The binder covers a mostly helical surface on a DUF2795 domain-containing protein from Methanosarcina. At its centre, a helix near the N-terminus displays two acidic side chains and a histidine, and forms a hydrophobic patch with a later helix.

Target sequence: MKASMADVEHALKGIDFPKSKNEIIQYAQSKNASQDIINDLQDLSDRTYNNAADVAQEFSGKHLKGESR

The starting binder, an antibody Fv: VH: EVQLLESGGGLVQPGGSLRLSCGASGFSVKDSSMSWVRQAPQKGLEWVSGISELFGLPNYADSVKGRFTISRDNSRNTVYLQMNSLRAEDTAIYYCAKNADYDDPNAGLSALDPWGQGTLVTVSS VL: DIVMTQSPDSLAVSLGERATINCKSSQSVDSSSGSTKYLAWYQQKPGQPPKVLISWASTRASGVPDRFSGSGSGTDFTLTINSLQAEDVAVYFCQQYPDYIYTFGQGTRLEIK

The predicted pose of the binder on its target:
């Protein structure tokens, strides 16, 4: 079962950039994020993210309802 | 001491526009989820729009989607609600509210605390 | 959208007695993990903005008297005021907030009998 988008976003509160996919996941793990959150983060492309908007763009395409994009 | 101060309310004709401002102190708007909630006269509370903390993602109630735009200006520590194509049913007190701080990474969003004093928007033909 | 329905719409209770307000959601408001309940209760007195009473279904906000308690899970939630005081006359709202969709119940007006 996937976590809510709000759960994922809150688990990353305080993160700084740039970060790779694996570093984002490690940050969430260091905050004791649930496995559902970690599983949702696995859907990120394996690349370096330069800011929160960069992550949000990928997440909005994968985890938000696809209406009205 | 976290404080929210709304401004920009007033009387406007249907089809008109207003921009509401919510000035924040005691925290940075970029670090918190923020919401606009309205209350029509003698009615309950209706969430209107919010902007998320990390991603800055805007969201809207169906009743205002396409007409209202939430934004924030981190340099002024202010959240805005641009209201276009106003209708009589948009008449309400508009509150700005902040999701409360907490440090549980799995809790998601929190309740709204604090709220501002509200600003009155009247849309009359 | 999740619809939040409160009952009753209004309630009159004698000083010192227990007031009970129910809130029912059209869908579960529990977190995906099941450990967190995204439900809040607010109090609103005339001419004032709402004030949070309860977060996460059962956690009292700072400064809220212990006569206020929240309970419930899934779709059925309750606010209980044990030993009603005169200052508790207000409208009470429940609210869900698990993900980008935030909705309030229609409100319950509480009066002293």
């Amino acid at each position: 079962m996937k976590a809510s988008m709000a759960d994922v976003e809150h688990a990353l509160k305080g993160i700084d950039f740039p970060k790779s996919k694996n570093e984002i996941i490690q940050y969430a793990q260091s905050k004791n994020a649930s496995q559902d959150i970690i599983n949702d983060l696995q859907d990120l492309s394996d690349r370096t993210y330069n800011n929160a908007a960069d992550v949000a763009q990928e997440f909005s395409g994968k985890h938000l309802k696809g209406e009205s994009r | 001491e976290v404080q929210l101060l709304e401004s920009g309310g007033g009387l406007v004709q249907p089809g008109g526009s207003l921009r509401l401002s919510c000035g924040a102190s005691g925290f940075s708007v970029k670090d918190s989820s923020m919401s606009w909630v309205r209350q029509a006269p003698q009615k309950g509370l209706e969430w209107v729009s919010g902007i998320s903390e990390l991603f800055g993602l805007p969201n809207y109630a169906d009743s205002v989607k396409g007409r209202f735009t939430i934004s924030r200006d981190n340099s002024r520590n202010t959240v805005y609600l641009q209201m276009n194509s106003l209708r009589a049913e948009d008449t309400a007190i508009y509150y700005c509210a902040k999701n409360a701080d907490y440090d549980d990474p799995n809790a998601g969003l929190s309740a709204l605390d604090p709220w501002g004093q509200g600003t009155l928007v009247t849309v009359s033909s | 959208d999740i619809v939040m329905t409160q009952s009753p719409d209004s309630l009159a209770v004698s000083l010192g007695e227990r007031a009970t307000i129910n809130c029912k959601s059209s869908q579960s408001v529990d977190s995906s993990s099941g450990s967190t309940k995204y439900l809040a209760w607010y109090q609103q007195k005339p001419g004032q903005p709402p004030k949070v009473l309860i977060s996460w279904a059962s956690t009292r906000a700072s400064g809220v008297p212990d006569r206020f308690s929240g309970s419930g899970s899934g779709t059925d939630f309750t606010l209980t005021i044990n030993s009603l005081q005169a200052e508790d006359v207000a409208v009470y709202f429940c609210q869900q907030y698990p993900d980008y969709i935030y909705t309030f119940g229609q409100g319950t007006r509480l009066e002293i009998k």

Residues are numbered sequentially along each chain, without an antibody numbering scheme. All structures and binding changes here are computed, and none has been checked by measurement.

In the starting model, the heavy chain's CDR-H2 loop surrounds target Glu9 with hydrogen bonds and lays Leu54 and Phe55 on the hydrophobic patch. Heavy Tyr102 rests against target His10, while light Tyr38 and Tyr100 hydrogen-bond to target Asp7 and Glu9, respectively. Each mutant is built on the best design so far, the parent sequence.

## Heavy Leu57

Should the binder carry isoleucine in place of heavy Leu57, its predicted affinity rises. The leucine, in CDR-H2, only grazes target Met5 and Ala56. Isoleucine settles against Met5, which may outweigh the loss of heavy Leu109's contact with target Ala6. This mutant becomes the parent sequence.

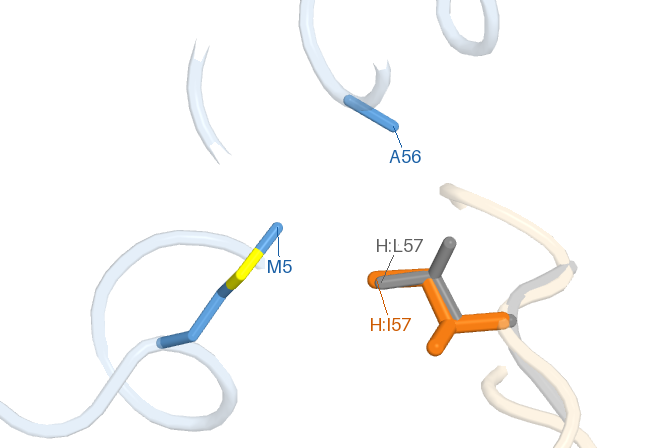
Isoleucine (orange) in place of heavy Leu57 (gray), with target Met5 and Ala56 in blue. Here and below, any dashes link polar atoms that lie close in one sampled model; the text follows the consensus of the predictions, so the two can differ.

## Heavy Ser52 and Tyr102, light Tyr100

If we introduce asparagine in place of heavy Ser52, aspartate in place of heavy Tyr102 and valine in place of light Tyr100, we can expect much looser binding. In the parent sequence, Ser52 and Tyr100 hydrogen-bond to target Glu9, and Tyr102 to target His10. The mutant cannot be placed reliably on the target. Disrupting this network is a plausible cause, though no one mutation can be blamed.

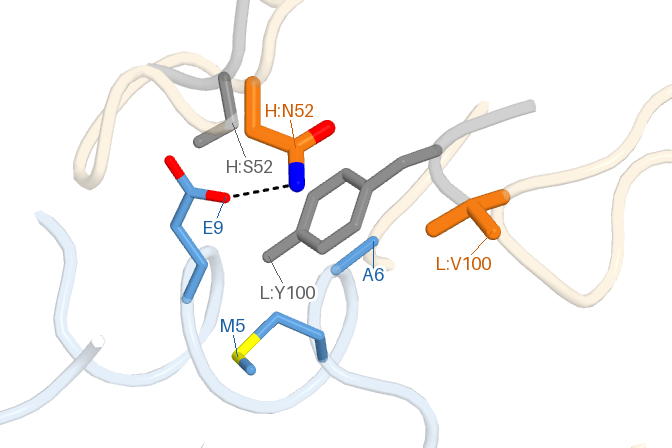
Valine in place of light Tyr100 and asparagine in place of heavy Ser52, with target Met5, Ala6 and Glu9.

## Light Asp99

Relative to the parent sequence, phenylalanine in place of light Asp99 makes the modelled interaction far weaker. This CDR-L3 aspartate merely brushes target Ser4, Met5, Ala6 and Arg69. There may be no room for a ring, but the mutant's structure is too uncertain to tell.

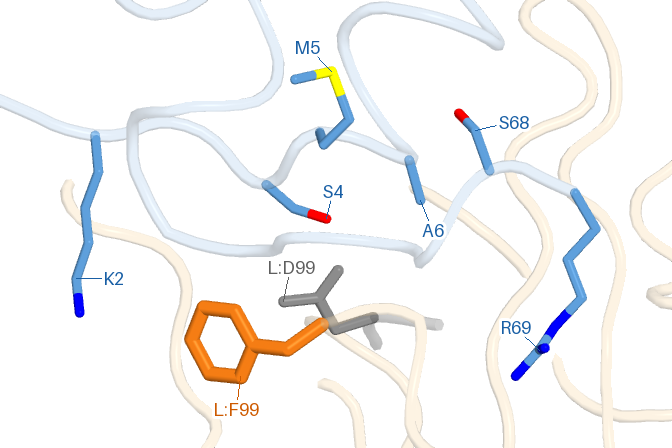
Phenylalanine in place of light Asp99, near target Ser4, Met5, Ala6 and Arg69.

## Heavy Leu54

Should the binder carry arginine in place of heavy Leu54, its computed affinity falls sharply. Leucine nestles among target Glu9, Leu12, Ile15 and Ala52, with its backbone hydrogen-bonded to Glu9. No convincing complex emerges with arginine. Despite the nearby acid, a long, charged side chain probably suits this greasy spot poorly.

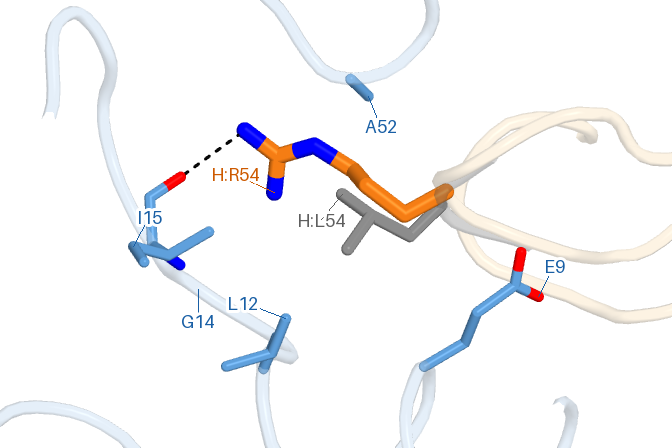
Arginine in place of heavy Leu54, with target Glu9, Leu12, Ile15 and Ala52.

## Heavy Tyr102 and Asn106, light Asp99

If we introduce phenylalanine in place of heavy Tyr102, threonine in place of heavy Asn106 and glycine in place of light Asp99, the prediction is tighter binding. Phenylalanine keeps a ring against target His10 without tyrosine's hydroxyl. Threonine gives up asparagine's hydrogen bond to the backbone of target Asn32, and neither it nor the glycine holds a lasting contact.

Elsewhere in CDR-H3, heavy Gly108 gains a backbone hydrogen bond to target Asp7, and heavy Leu109 returns to target Ala6. The loop may sit better overall, offsetting a new close approach between two negative charges, heavy Glu53 and target Glu9. All three mutations carry forward, their separate effects unknown.

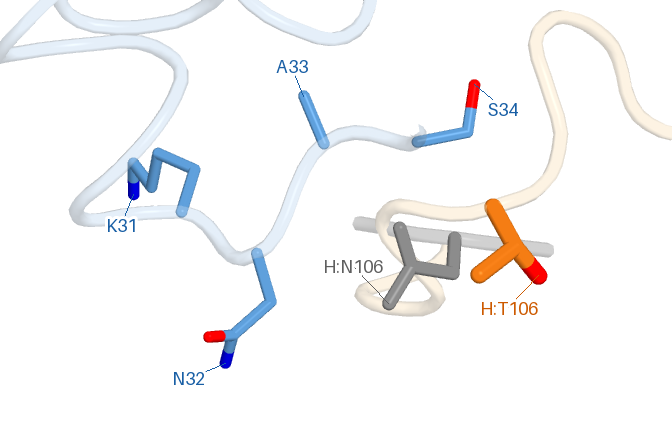
Threonine in place of heavy Asn106, beside target Lys31, Asn32, Ala33 and Ser34.

## Heavy Phe55 and Gly108

Compared with the parent sequence, tryptophan in place of heavy Phe55 plus threonine in place of heavy Gly108 makes the predicted interaction far weaker. Phe55 fits among target Met5, Glu9, Ala52, Val55 and Ala56, while Gly108 brings its backbone up to target Asp7. Either larger residue could crowd its site, though there is no dependable mutant structure to show it.

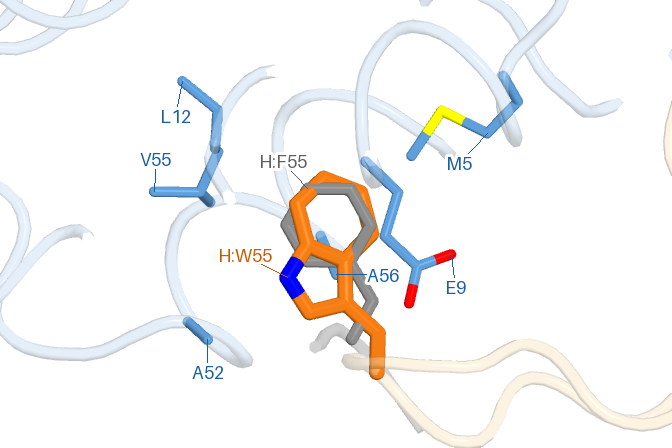
Tryptophan in place of heavy Phe55, among target Met5, Glu9, Ala52, Val55 and Ala56.

## Heavy Leu54 and Gly56

Should the binder carry isoleucine in place of heavy Leu54 and alanine in place of heavy Gly56, its expected affinity holds about steady. Isoleucine preserves the backbone hydrogen bond to target Glu9 and the packing against target Glu9, Leu12 and Ala52. Alanine, like glycine, only skims Glu9. The parent sequence stays.

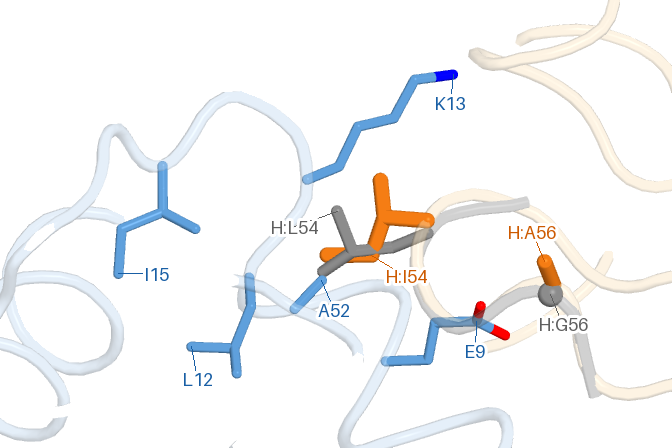
Isoleucine in place of heavy Leu54 and alanine in place of heavy Gly56, with target Glu9, Leu12 and Ala52.

## Heavy Ile57, light Pro98

If we put leucine back in place of heavy Ile57 and introduce asparagine in place of light Pro98, modelled binding tightens. Leucine now lies against target Met5, as isoleucine does. Proline's faint contact with target Ser4 gives way to an asparagine with no consistent partner, and the like-charge encounter between heavy Glu53 and target Glu9 disappears. That relief may help, but the mutated residues' own contacts do not explain the gain. Both mutations enter the parent sequence.

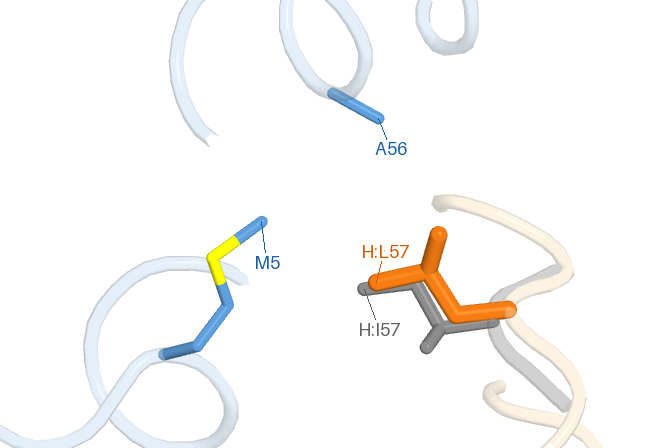
Leucine in place of heavy Ile57, with target Met5 and Ala56.

## Heavy Asp104 and Thr106, light Tyr100

Relative to the parent sequence, alanine in place of heavy Asp104, serine in place of heavy Thr106 and glutamate in place of light Tyr100 make the computed interaction much weaker. The two original heavy residues hardly reach the target. Tyr100, however, covers target Met5 and Ala6 and hydrogen-bonds to Glu9 and the Met5 backbone. Trading its ring for a negative charge near Glu9 is the likeliest culprit, although the mutant's binding mode is unresolved.

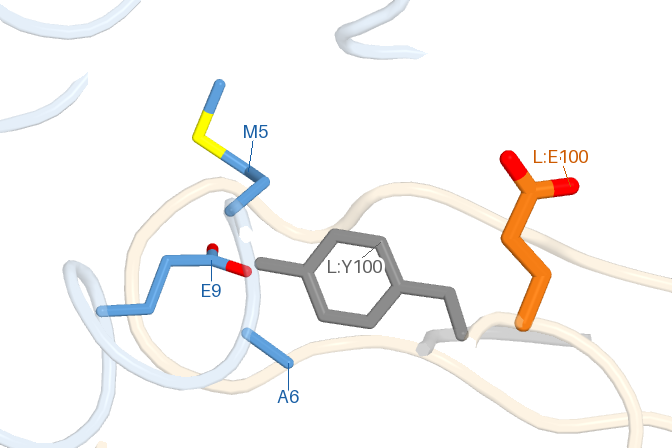
Glutamate in place of light Tyr100, with target Met5, Ala6 and Glu9.

## Heavy Asp31, light Tyr100

Should the binder carry asparagine in place of heavy Asp31 and leucine in place of light Tyr100, its predicted affinity drops steeply. Asp31, in CDR-H1, bonds to target Lys13 through its backbone, which asparagine could also do. Leucine is hydrophobic but lacks the hydroxyl that tyrosine offers target Glu9. That loss may matter more, but no trustworthy complex is available to check.

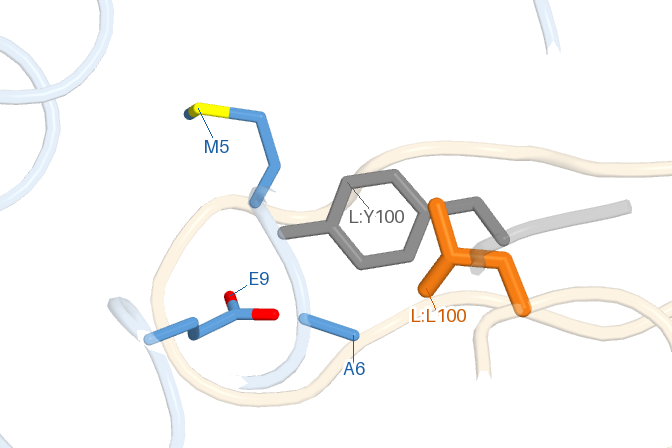
Leucine in place of light Tyr100, with target Met5, Ala6 and Glu9.

## Heavy Ser52, Glu53 and Leu54

If we give the heavy chain arginine in place of Ser52, asparagine in place of Glu53 and methionine in place of Leu54, we expect far looser binding. All three original residues touch target Glu9, and Glu53 also hydrogen-bonds to target His10 and forms a salt bridge with target Lys13. The mutant's placement is uncertain, but neutral asparagine cannot keep that bridge, and arginine may overfill serine's space.

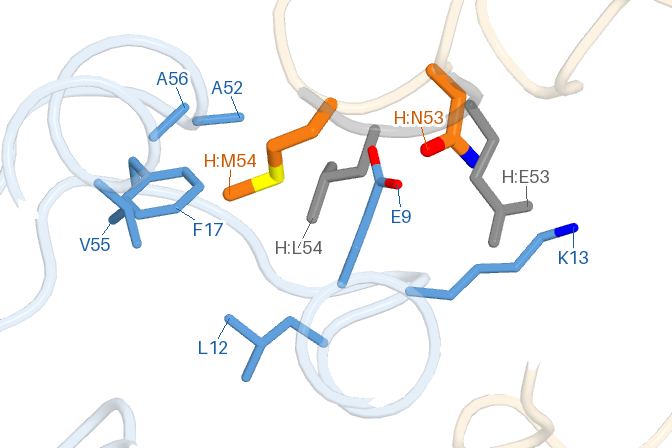
Methionine in place of heavy Leu54 and asparagine in place of heavy Glu53, overlaid on the parent's pose near target Glu9, Leu12 and Lys13.

## Heavy Gly108 and Leu109, light Tyr100

Against the parent sequence, asparagine in place of heavy Gly108, phenylalanine in place of heavy Leu109 and asparagine in place of light Tyr100 make the modelled interaction far weaker. Together the original residues hold target Met5, Ala6, Asp7 and Glu9. With no reliable mutant complex, both added bulk in CDR-H3 and the missing tyrosine remain possible causes.

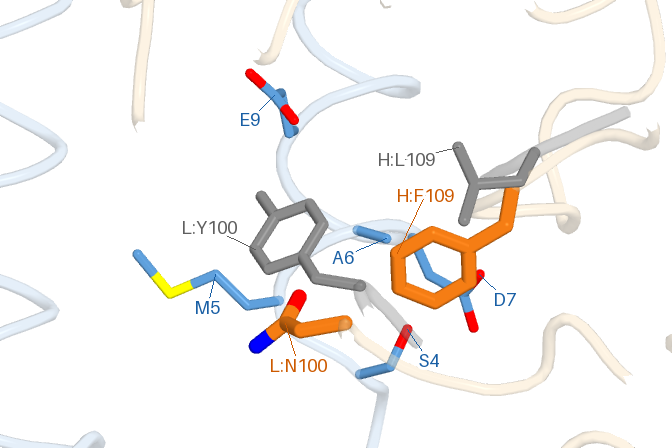
Asparagine in place of light Tyr100 and phenylalanine in place of heavy Leu109, overlaid on the parent's pose near target Met5, Ala6, Asp7 and Glu9.

## Heavy Leu109

Should the binder carry isoleucine in place of heavy Leu109, its computed affinity falls a long way. Leucine sits against target Ala6, whereas isoleucine leans on target His10, and light Ser32 loses its hydrogen bond to target Asp36. These side chains are isomers, so shape appears to matter here: branching closer to the backbone may disturb the fit.

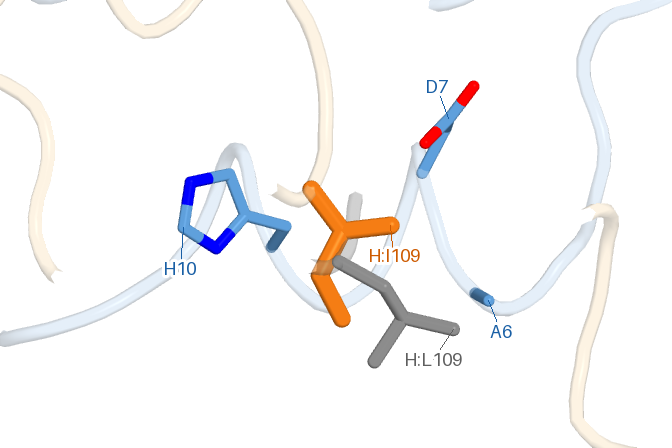
Isoleucine in place of heavy Leu109, with target Ala6, Asp7 and His10.

## Light Ser31

If we introduce leucine in place of light Ser31, predicted binding loosens. This CDR-L1 serine scarcely meets target Asp7, while leucine presses against it and the binder shifts. Heavy Leu109 picks up target His10 and light Ser33 bonds to target Ser34, but the bond from light Ser32 to target Asp36 breaks. A greasy group beside a carboxylate may cost more than the new contacts return.

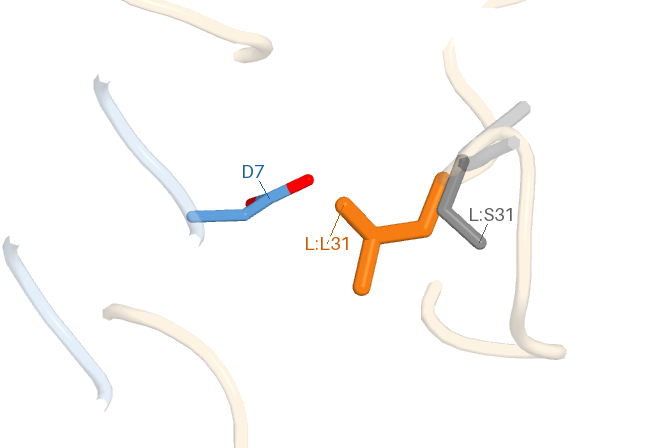
Leucine in place of light Ser31, beside target Asp7.

## Heavy Leu57, light Tyr38

Relative to the parent sequence, valine in place of heavy Leu57 and tryptophan in place of light Tyr38 make the expected interaction much weaker. The shorter valine hardly reaches target Met5, and tryptophan loses tyrosine's hydrogen bond to target Asp7. Heavy Glu53 also trades its contacts with target Glu9 and His10 for packing against Lys13. Either mutation could contribute.

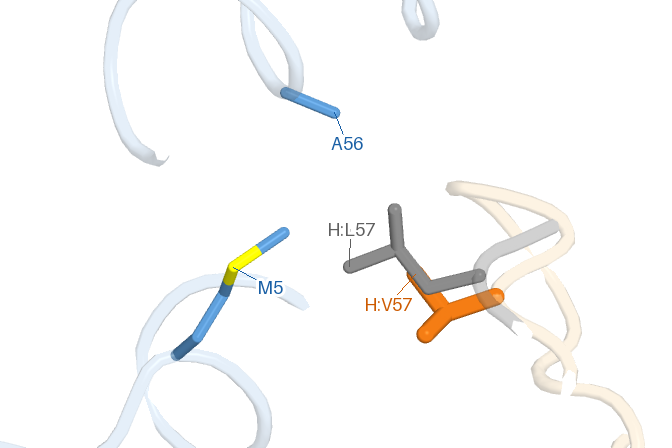
Valine in place of heavy Leu57, with target Met5 and Ala56.

## The resulting design

The best design is the eighth mutant: VH: EVQLLESGGGLVQPGGSLRLSCGASGFSVKDSSMSWVRQAPQKGLEWVSGISELFGLPNYADSVKGRFTISRDNSRNTVYLQMNSLRAEDTAIYYCAKNADFDDPTAGLSALDPWGQGTLVTVSS VL: DIVMTQSPDSLAVSLGERATINCKSSQSVDSSSGSTKYLAWYQQKPGQPPKVLISWASTRASGVPDRFSGSGSGTDFTLTINSLQAEDVAVYFCQQYNGYIYTFGQGTRLEIK

It carries phenylalanine in place of heavy Tyr102, threonine in place of heavy Asn106, asparagine in place of light Pro98 and glycine in place of light Asp99. Its interface is modelled with confidence, and it is predicted to bind far better than the starting antibody.

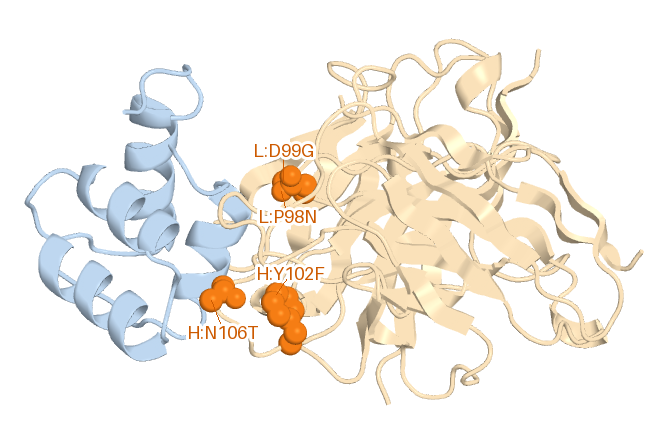
The final complex, with the target pale blue, the binder pale orange and side chains that differ from the start as orange spheres.

## What this target wants

The predictions favor hydrogen-bond donors around the target's central acids. Target Glu9 takes them from heavy Ser52, the backbones of heavy Leu54 and Phe55, and light Tyr100. Target Asp7 takes them from light Tyr38 and the backbone of heavy Gly108. Nearby, acidic heavy Glu53 pairs with target His10 and Lys13.

Around that network, they favor closely fitted hydrophobic side chains on the heavy chain: leucine or isoleucine at 54 and 57 and phenylalanine at 55 for the hydrophobic patch, an aromatic ring at 102 for target His10, and leucine at 109 for target Ala6. There is room for change at the margins, where heavy 106 and light 98 and 99 need no lasting contact.

They disfavor arginine at heavy 54, isoleucine at heavy 109, and bulky hydrophobic residues at light 31 and 99. Every mutant that replaces heavy Ser52, heavy Gly108 or light Tyr100 also has much weaker predicted binding, though always alongside other mutations, so keeping those three is the cautious choice.